Side-chain swaps in a nanobody against bacterial glutaredoxin 2

The target is bacterial glutaredoxin 2: MGSTFLILYSKPGCHLCEGLQEKLTQVNQPKFILEIRDITTREDWFAVYQYEIPVLCQKLQDREKPLPRLSPRASVKQLEQMLQKYLI

The starting nanobody, numbered sequentially rather than by an antibody scheme: QVQLQESGGGLVQAGGSLRLSCAASGFTVSRNPMGWYRQAPGKEREFVAAISRPGIPSYADSVKGRFTISRDNAKNTVYLQMNSLKPEDTAVYYCAAYLITGGFLETYWGQGTQVTVSS

In silico complex, binder last:
Amino acid sequence: MGSTFLILYSKPGCHLCEGLQEKLTQVNQPKFILEIRDITTREDWFAVYQYEIPVLCQKLQDREKPLPRLSPRASVKQLEQMLQKYLI
Amino acid sequence: QVQLQESGGGLVQAGGSLRLSCAASGFTVSRNPMGWYRQAPGKEREFVAAISRPGIPSYADSVKGRFTISRDNAKNTVYLQMNSLKPEDTAVYYCAAYLITGGFLETYWGQGTQVTVSS
């Protein structure tokens, strides 16, 4: 299997984004490469995502698959379980 | 079928105004982010304006204060009111829709409408 790529749409000062990013750094399985997209650096990302962040997507070649949103109180284990269930 | 049809382009003198329309079918504009982009000859397509899912507009710095994006949910149509036009606004203008189709985020484009601003 090839590498798994995730995208986190985020911005500076987004506490929910920071919390999810910290949990992602603690995930042991599955393995993935994480790209952080700061929506303030692209006007189109800002327009689409400013009221939706954090948004976590799987990147599949030229497509993005939004992953389910978890409660901010969700544990790292719950995050791992979601990833194991929904990653393609 | 998702379709976007732009209209309202044309030739206008600098300082003038145009109103672009984007009629949408196959989805509801009130529930999806919509945008306007433009492409001048020899340049990459660039962001102009967007209206978010909740209806909040955002603009490129180069058009702030001159352009207004809006939507008419009853007509399933998005508008771009362009005032105080400058020759550098000359471009093909494209309507874009940001949809989740089959579980994937997709951007849908219209065919474009030409705007030409003469000095």

Every structure and outcome described here is a computed prediction, not a measurement.

1. The binder's P33 rests on target V48, A50 grazes target A47, and F104 lies against target L60, R63 and K65. Would a candidate with P33Y, A50V and F104Y lose grip? Yes, its predicted grip loosens sharply, and the starting design remains the incumbent. The candidate cannot be placed reliably on the target. All three swaps add bulk, so crowding is plausible, but none can be singled out.

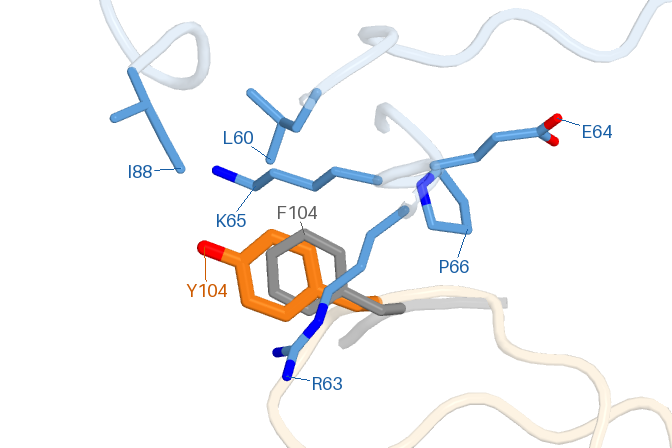
F104Y near target L60, R63 and K65, with the old side chain gray, the new one orange and target residues blue. Throughout, dashed lines are the polar contacts of just the one model drawn; the text goes by what most predictions agree on, which may be fewer bonds.

2. The binder's I56 touches target Y51, and Y98 touches target V48. How do I56D and Y98F change binding? They leave predicted binding about as is, and the incumbent stays. Both contacts survive, and D56 adds a hydrogen bond to Y51. Losses elsewhere may offset that gain: binder S58 leaves target A47 and Q50, and binder D61 loses its backbone hydrogen bond to target E43.

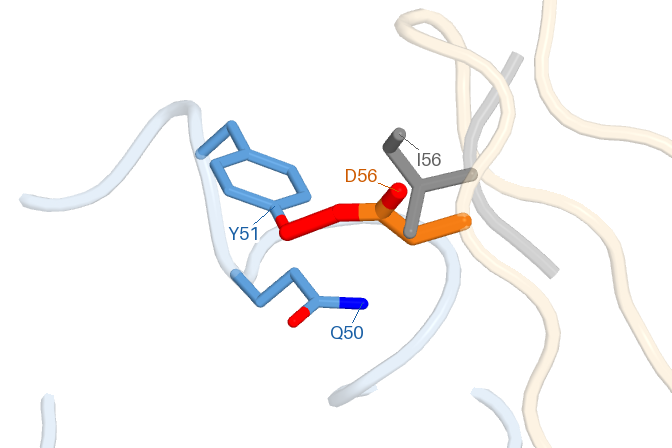
I56D beside target Q50 and Y51.

3. With P33W alone, replacing the CDR1 proline that meets target V48, does the binder attach better? No, it is predicted to attach less well, and the swap is dropped. No dependable bound arrangement emerges. A large aromatic ring may not fit where the compact proline sits, or the loop may need proline's stiffness.

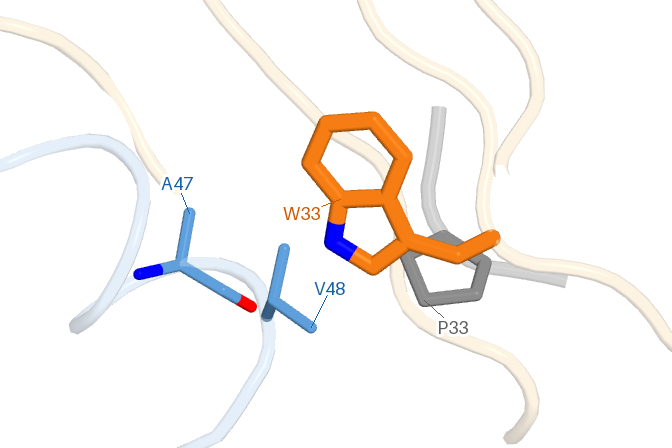
P33W beside target A47 and V48.

4. The binder's S52 and I56 both contact target Y51, while L105 touches target E64 and shares a backbone hydrogen bond with it. Do S52I, I56Y and L105M hurt binding? Yes, they hurt predicted binding badly, and none is kept. The modelled complex is too uncertain to read. Larger side chains may crowd Y51, though L105M could also contribute.

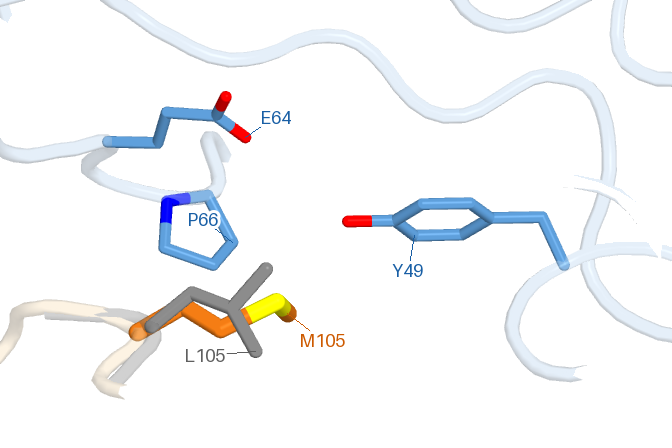
L105M among target Y49, E64 and P66.

5. S52L, Y98F and L105I alter the binder residues that meet target Y51, V48 and E64, respectively. Would this candidate lose grip? Yes, its modelled grip loosens, so the incumbent stands. L52 still touches Y51, and I105 keeps the backbone bond while touching target P66, but F98 leaves V48. Binder P33 and P54 also lose their contacts, and S58 its hydrogen bond, suggesting that the larger residue at 52 may shift the binder.

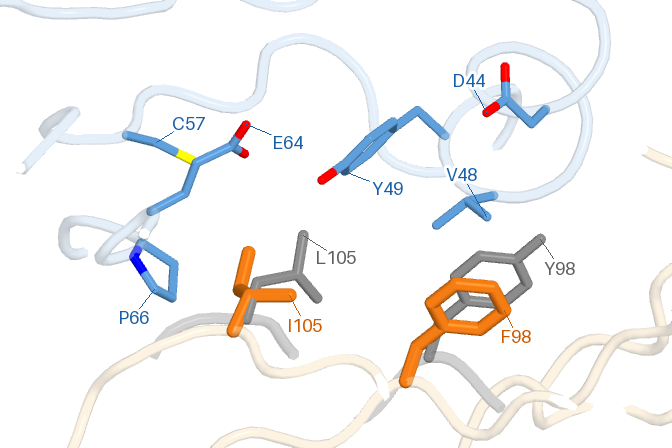
L105I and Y98F with target V48, Y49, E64 and P66.

6. In CDR3, the binder's I100 leans on target P66. What does I100A do to binding? It erodes predicted binding and is set aside. Alanine makes no lasting contact with the target, probably because its methyl group is too short to reach the proline ring.

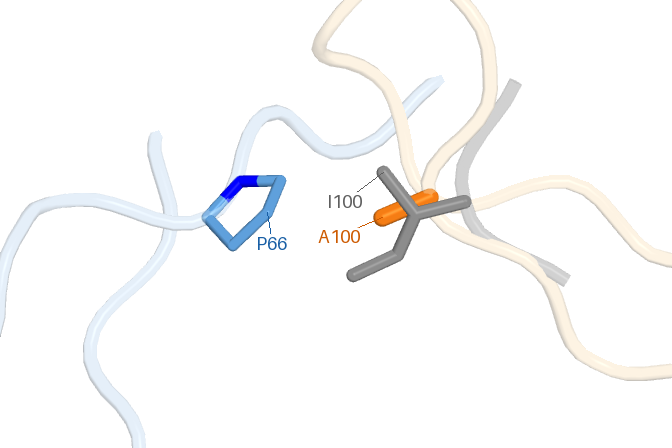
I100A beside target P66.

7. In CDR2, the binder's S58 touches target A47 and hydrogen-bonds to target Q50. After S58M, does the binder attach better than before? Yes, it is predicted to attach better, and this candidate becomes the incumbent. M58 reaches target E43 and F46, and the added nonpolar contact likely outweighs the lost hydrogen bond. Binder F47 leaves target D44, while binder D61 loses both its backbone bond to E43 and its closeness to that like charge, which may ease repulsion.

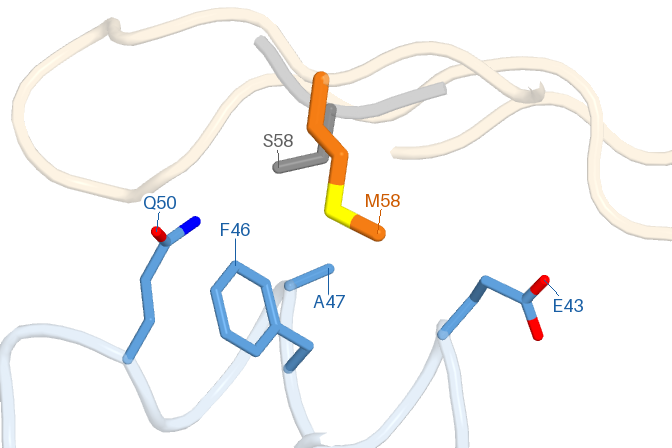
S58M among target E43, F46, A47 and Q50.

8. The incumbent's S52 meets target Y51, and its F104 spreads across target L60, R63, E64 and K65. Do S52L and F104Q hurt binding? Yes, computed binding suffers greatly, and both are discarded. The binder has no trustworthy placement. Polar glutamine may be a poor substitute for a ring lying on leucine and the carbon stems of charged residues, and leucine at 52 may be too large.

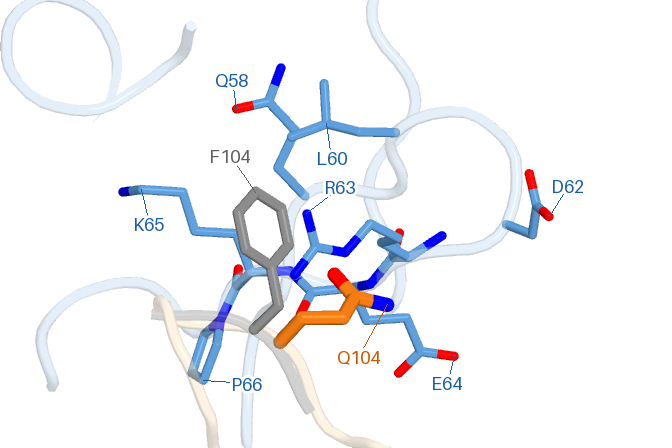
F104Q, laid onto the earlier design's pose, near target L60, R63, E64 and K65.

9. If I100M replaced the binder's isoleucine against target P66, would the binder lose grip? Yes, its grip is expected to loosen, so isoleucine stays. M100 still reaches P66, and binder L105 gains contact with target Y49, so the contacts do not explain the loss. Since alanine also falls short, isoleucine's branched shape may help support the loop.

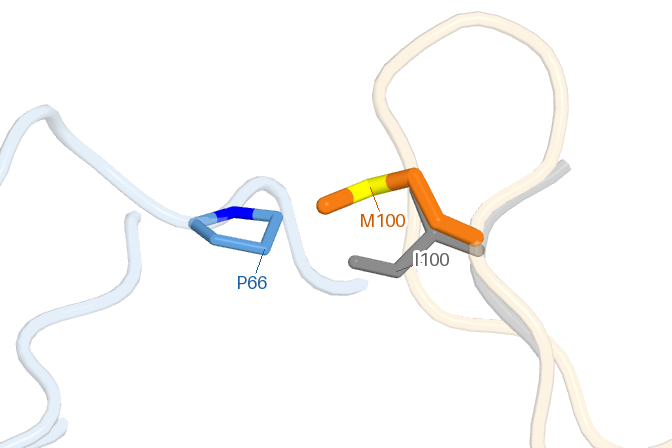
I100M beside target P66.

10. The binder's S30 has no stable target partner, P54 touches target Y51, and L105 lies against target E64 and P66, backbone-bonded to E64. How do S30R, P54V and L105R change binding? They boost predicted binding, and all three join S58M in the incumbent. R30 still has no partner, V54 keeps Y51, and R105 retains only the backbone bond. No new contact explains the gain. Added positive charge may suit this partly acidic surface, or valine may fit better, but the credit cannot be divided.

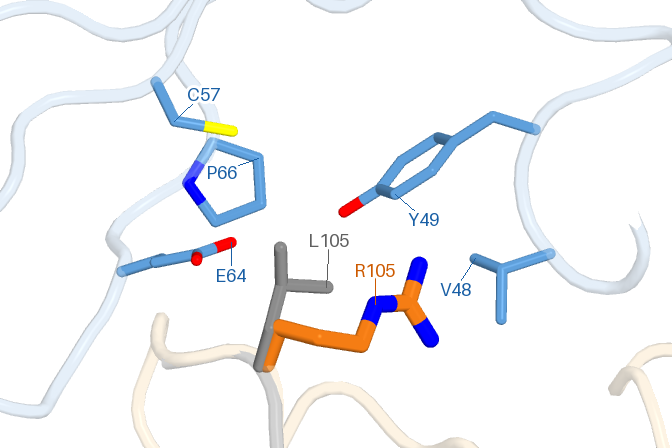
L105R near target Y49, E64 and P66.

11. The binder's S52 sits against target Y51, and T101 only brushes target R63. After S52A and T101V, does the binder attach better? Yes, modelled attachment improves, and both swaps enter the incumbent. A52 and V101 keep the same contacts, leaving the cause unclear. Each swap removes a hydroxyl with little or no added bulk, which might lower the cost of shedding water on binding.

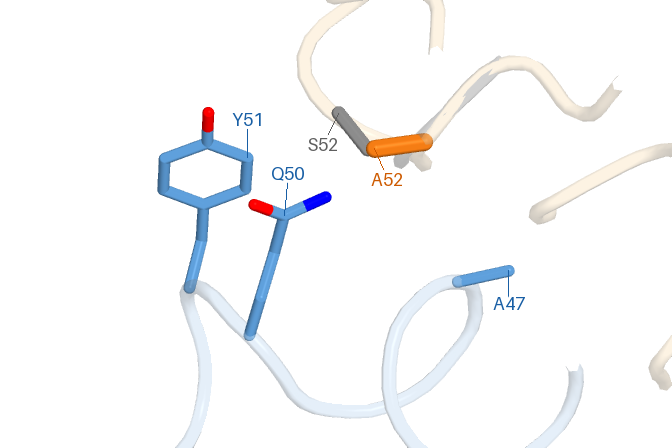
S52A near target A47, Q50 and Y51.

12. The binder's A52 and I56 touch target Y51, and E106 forms a salt bridge with target R63. Do A52S, I56N and E106G hurt binding? Yes, they hurt predicted binding severely, and the incumbent holds. S52 and N56 still meet Y51, with N56 adding a hydrogen bond, and binder I100 and F104 gain contact with target P66 and I88, respectively. G106, however, loses the salt bridge. That is a likely cause, though the more polar residues beside Y51 may share the blame.

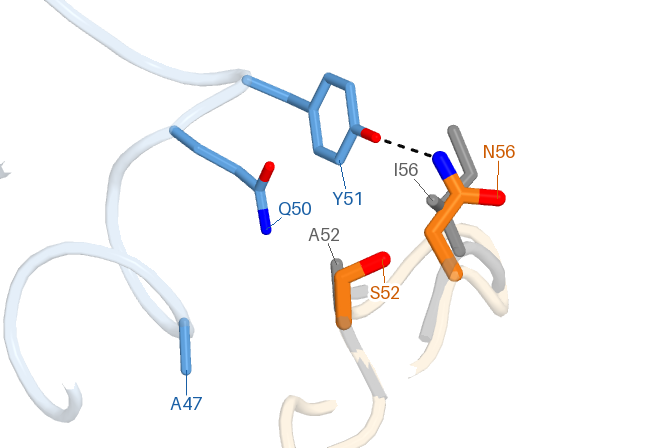
A52S and I56N near target A47, Q50 and Y51.

13. The binder's R105 holds target E64 through a hydrogen bond between their backbones. Would an R105Y candidate lose grip? Yes, its predicted grip loosens greatly, so arginine stays. Y105 keeps that bond and settles against target Y49, C57, E64 and P66, so the added contact does not explain the result. The lost positive charge or the strain of fitting a rigid ring may be responsible.

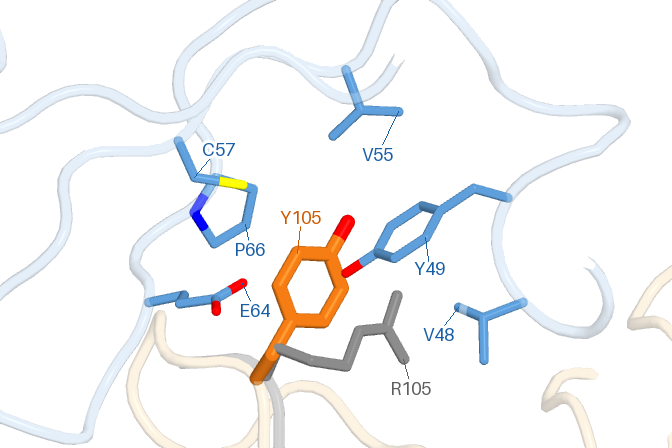
R105Y among target Y49, C57, E64 and P66.

14. The binder's Y98 rests on target V48, and R105 bonds to the backbone of target E64. What do Y98D and R105P do to binding? They erode computed binding steeply, and neither is kept. No reliable complex is predicted. Proline lacks an amide hydrogen and could disrupt the backbone pairing, while aspartate would put a charge beside nonpolar V48.

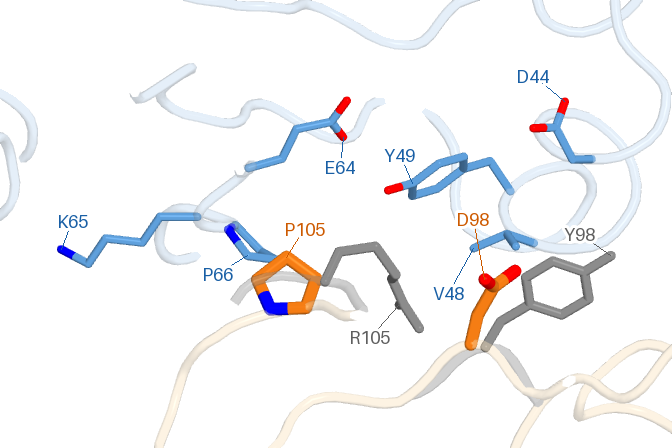
R105P and Y98D, laid onto the earlier design's pose, near target D44, V48, E64 and P66.

15. Y98V, F104Y and R105K replace the binder's ring on target V48, its ring on target L60, R63 and K65, and its backbone partner for target E64. Does this candidate attach better? No, it is predicted to attach far less well and is dropped. Those contacts all persist, and binder I100 gains target P66. K105 also lies along E64, forms a salt bridge with it and hydrogen-bonds to target Y49. The contacts do not account for the decline, though a smaller residue at 98 or a buried hydroxyl at 104 might.

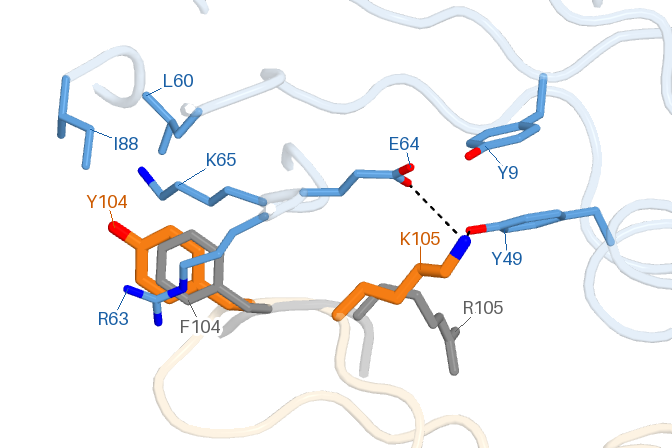
F104Y and R105K with target Y49, L60, R63, E64 and K65.

16. The binder's R53 forms a salt bridge with target E52, and G103 skims target E64, K65 and P66. Do R53G and G103P hurt binding? Yes, predicted binding falls a long way, and the incumbent is unchanged. P103 presses against K65, but G53 has no lasting contact. Losing the charge pair probably matters, and both swaps could also reshape their loops.

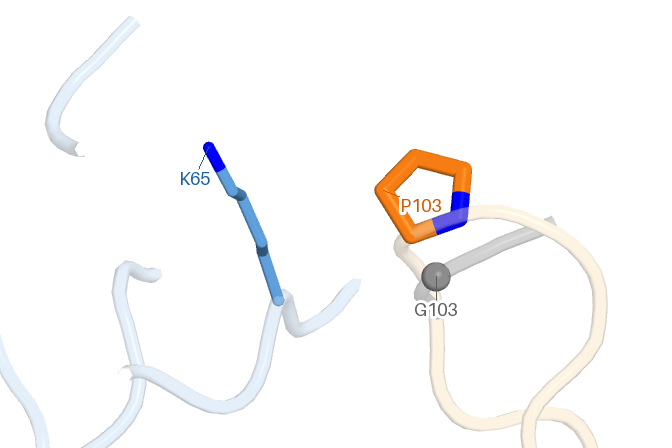
G103P beside target K65.

17. If R53L alone replaced the binder's salt-bridge partner for target E52, would the binder lose grip? Yes, its modelled grip loosens drastically, and arginine is retained. L53 hardly reaches E52. This lone swap shows that R53 matters, most likely because its long, positive side chain pairs with the glutamate as leucine cannot.

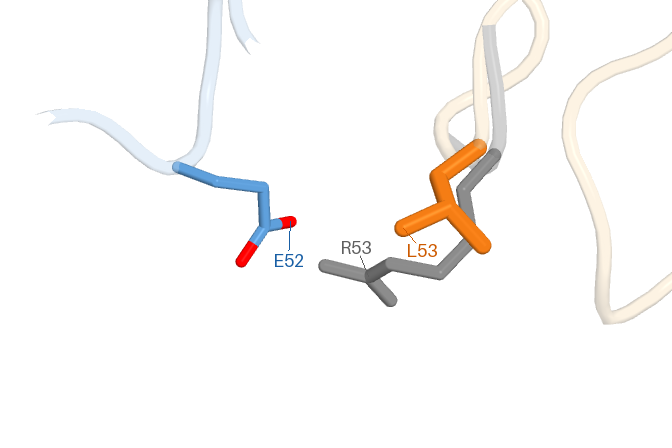
R53L beside target E52.

The best design overall is candidate 11, which carries S30R, S52A, P54V, S58M, T101V and L105R. It is predicted to bind far better than the starting nanobody, and its interface is modelled with confidence.

Its sequence is: QVQLQESGGGLVQAGGSLRLSCAASGFTVRRNPMGWYRQAPGKEREFVAAIARVGIPMYADSVKGRFTISRDNAKNTVYLQMNSLKPEDTAVYYCAAYLIVGGFRETYWGQGTQVTVSS

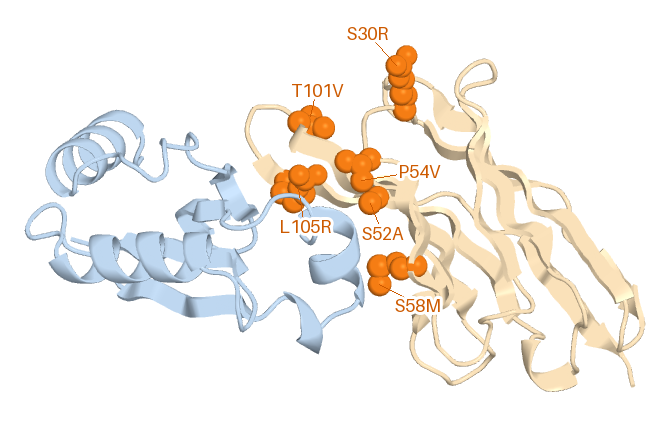
The whole final complex, with the target pale blue, the binder pale orange and the side chains that differ from the start as orange spheres.

Against this target, the predictions favor complementary charges: binder R53 for target E52 and, on less direct evidence, binder E106 for target R63. At binder position 105, they favor keeping the backbone bond to target E64, with arginine much preferred to tyrosine.

They also favor closely fitted nonpolar contact. The clearest case is binder M58 against target E43, F46 and A47, with binder F47 also touching E43. Binder A52, V54 and I56 gather around target Y51, binder P33 and Y98 cover target V48, and binder F104 spans target L60, R63 and K65. A small residue at 52 and the original rings at 98 and 104 look preferable, although these positions change only alongside others. Isoleucine beats alanine and methionine at binder position 100, even though it has no steady contact in the final complex.

The predictions argue against large aromatics at binder position 33, against removing the charge at 53 and, more tentatively, against bulk at 52, polar groups at 104 and glycine at 106. Extra contacts alone are a poor guide, since several candidates gain them and are still predicted to bind less well.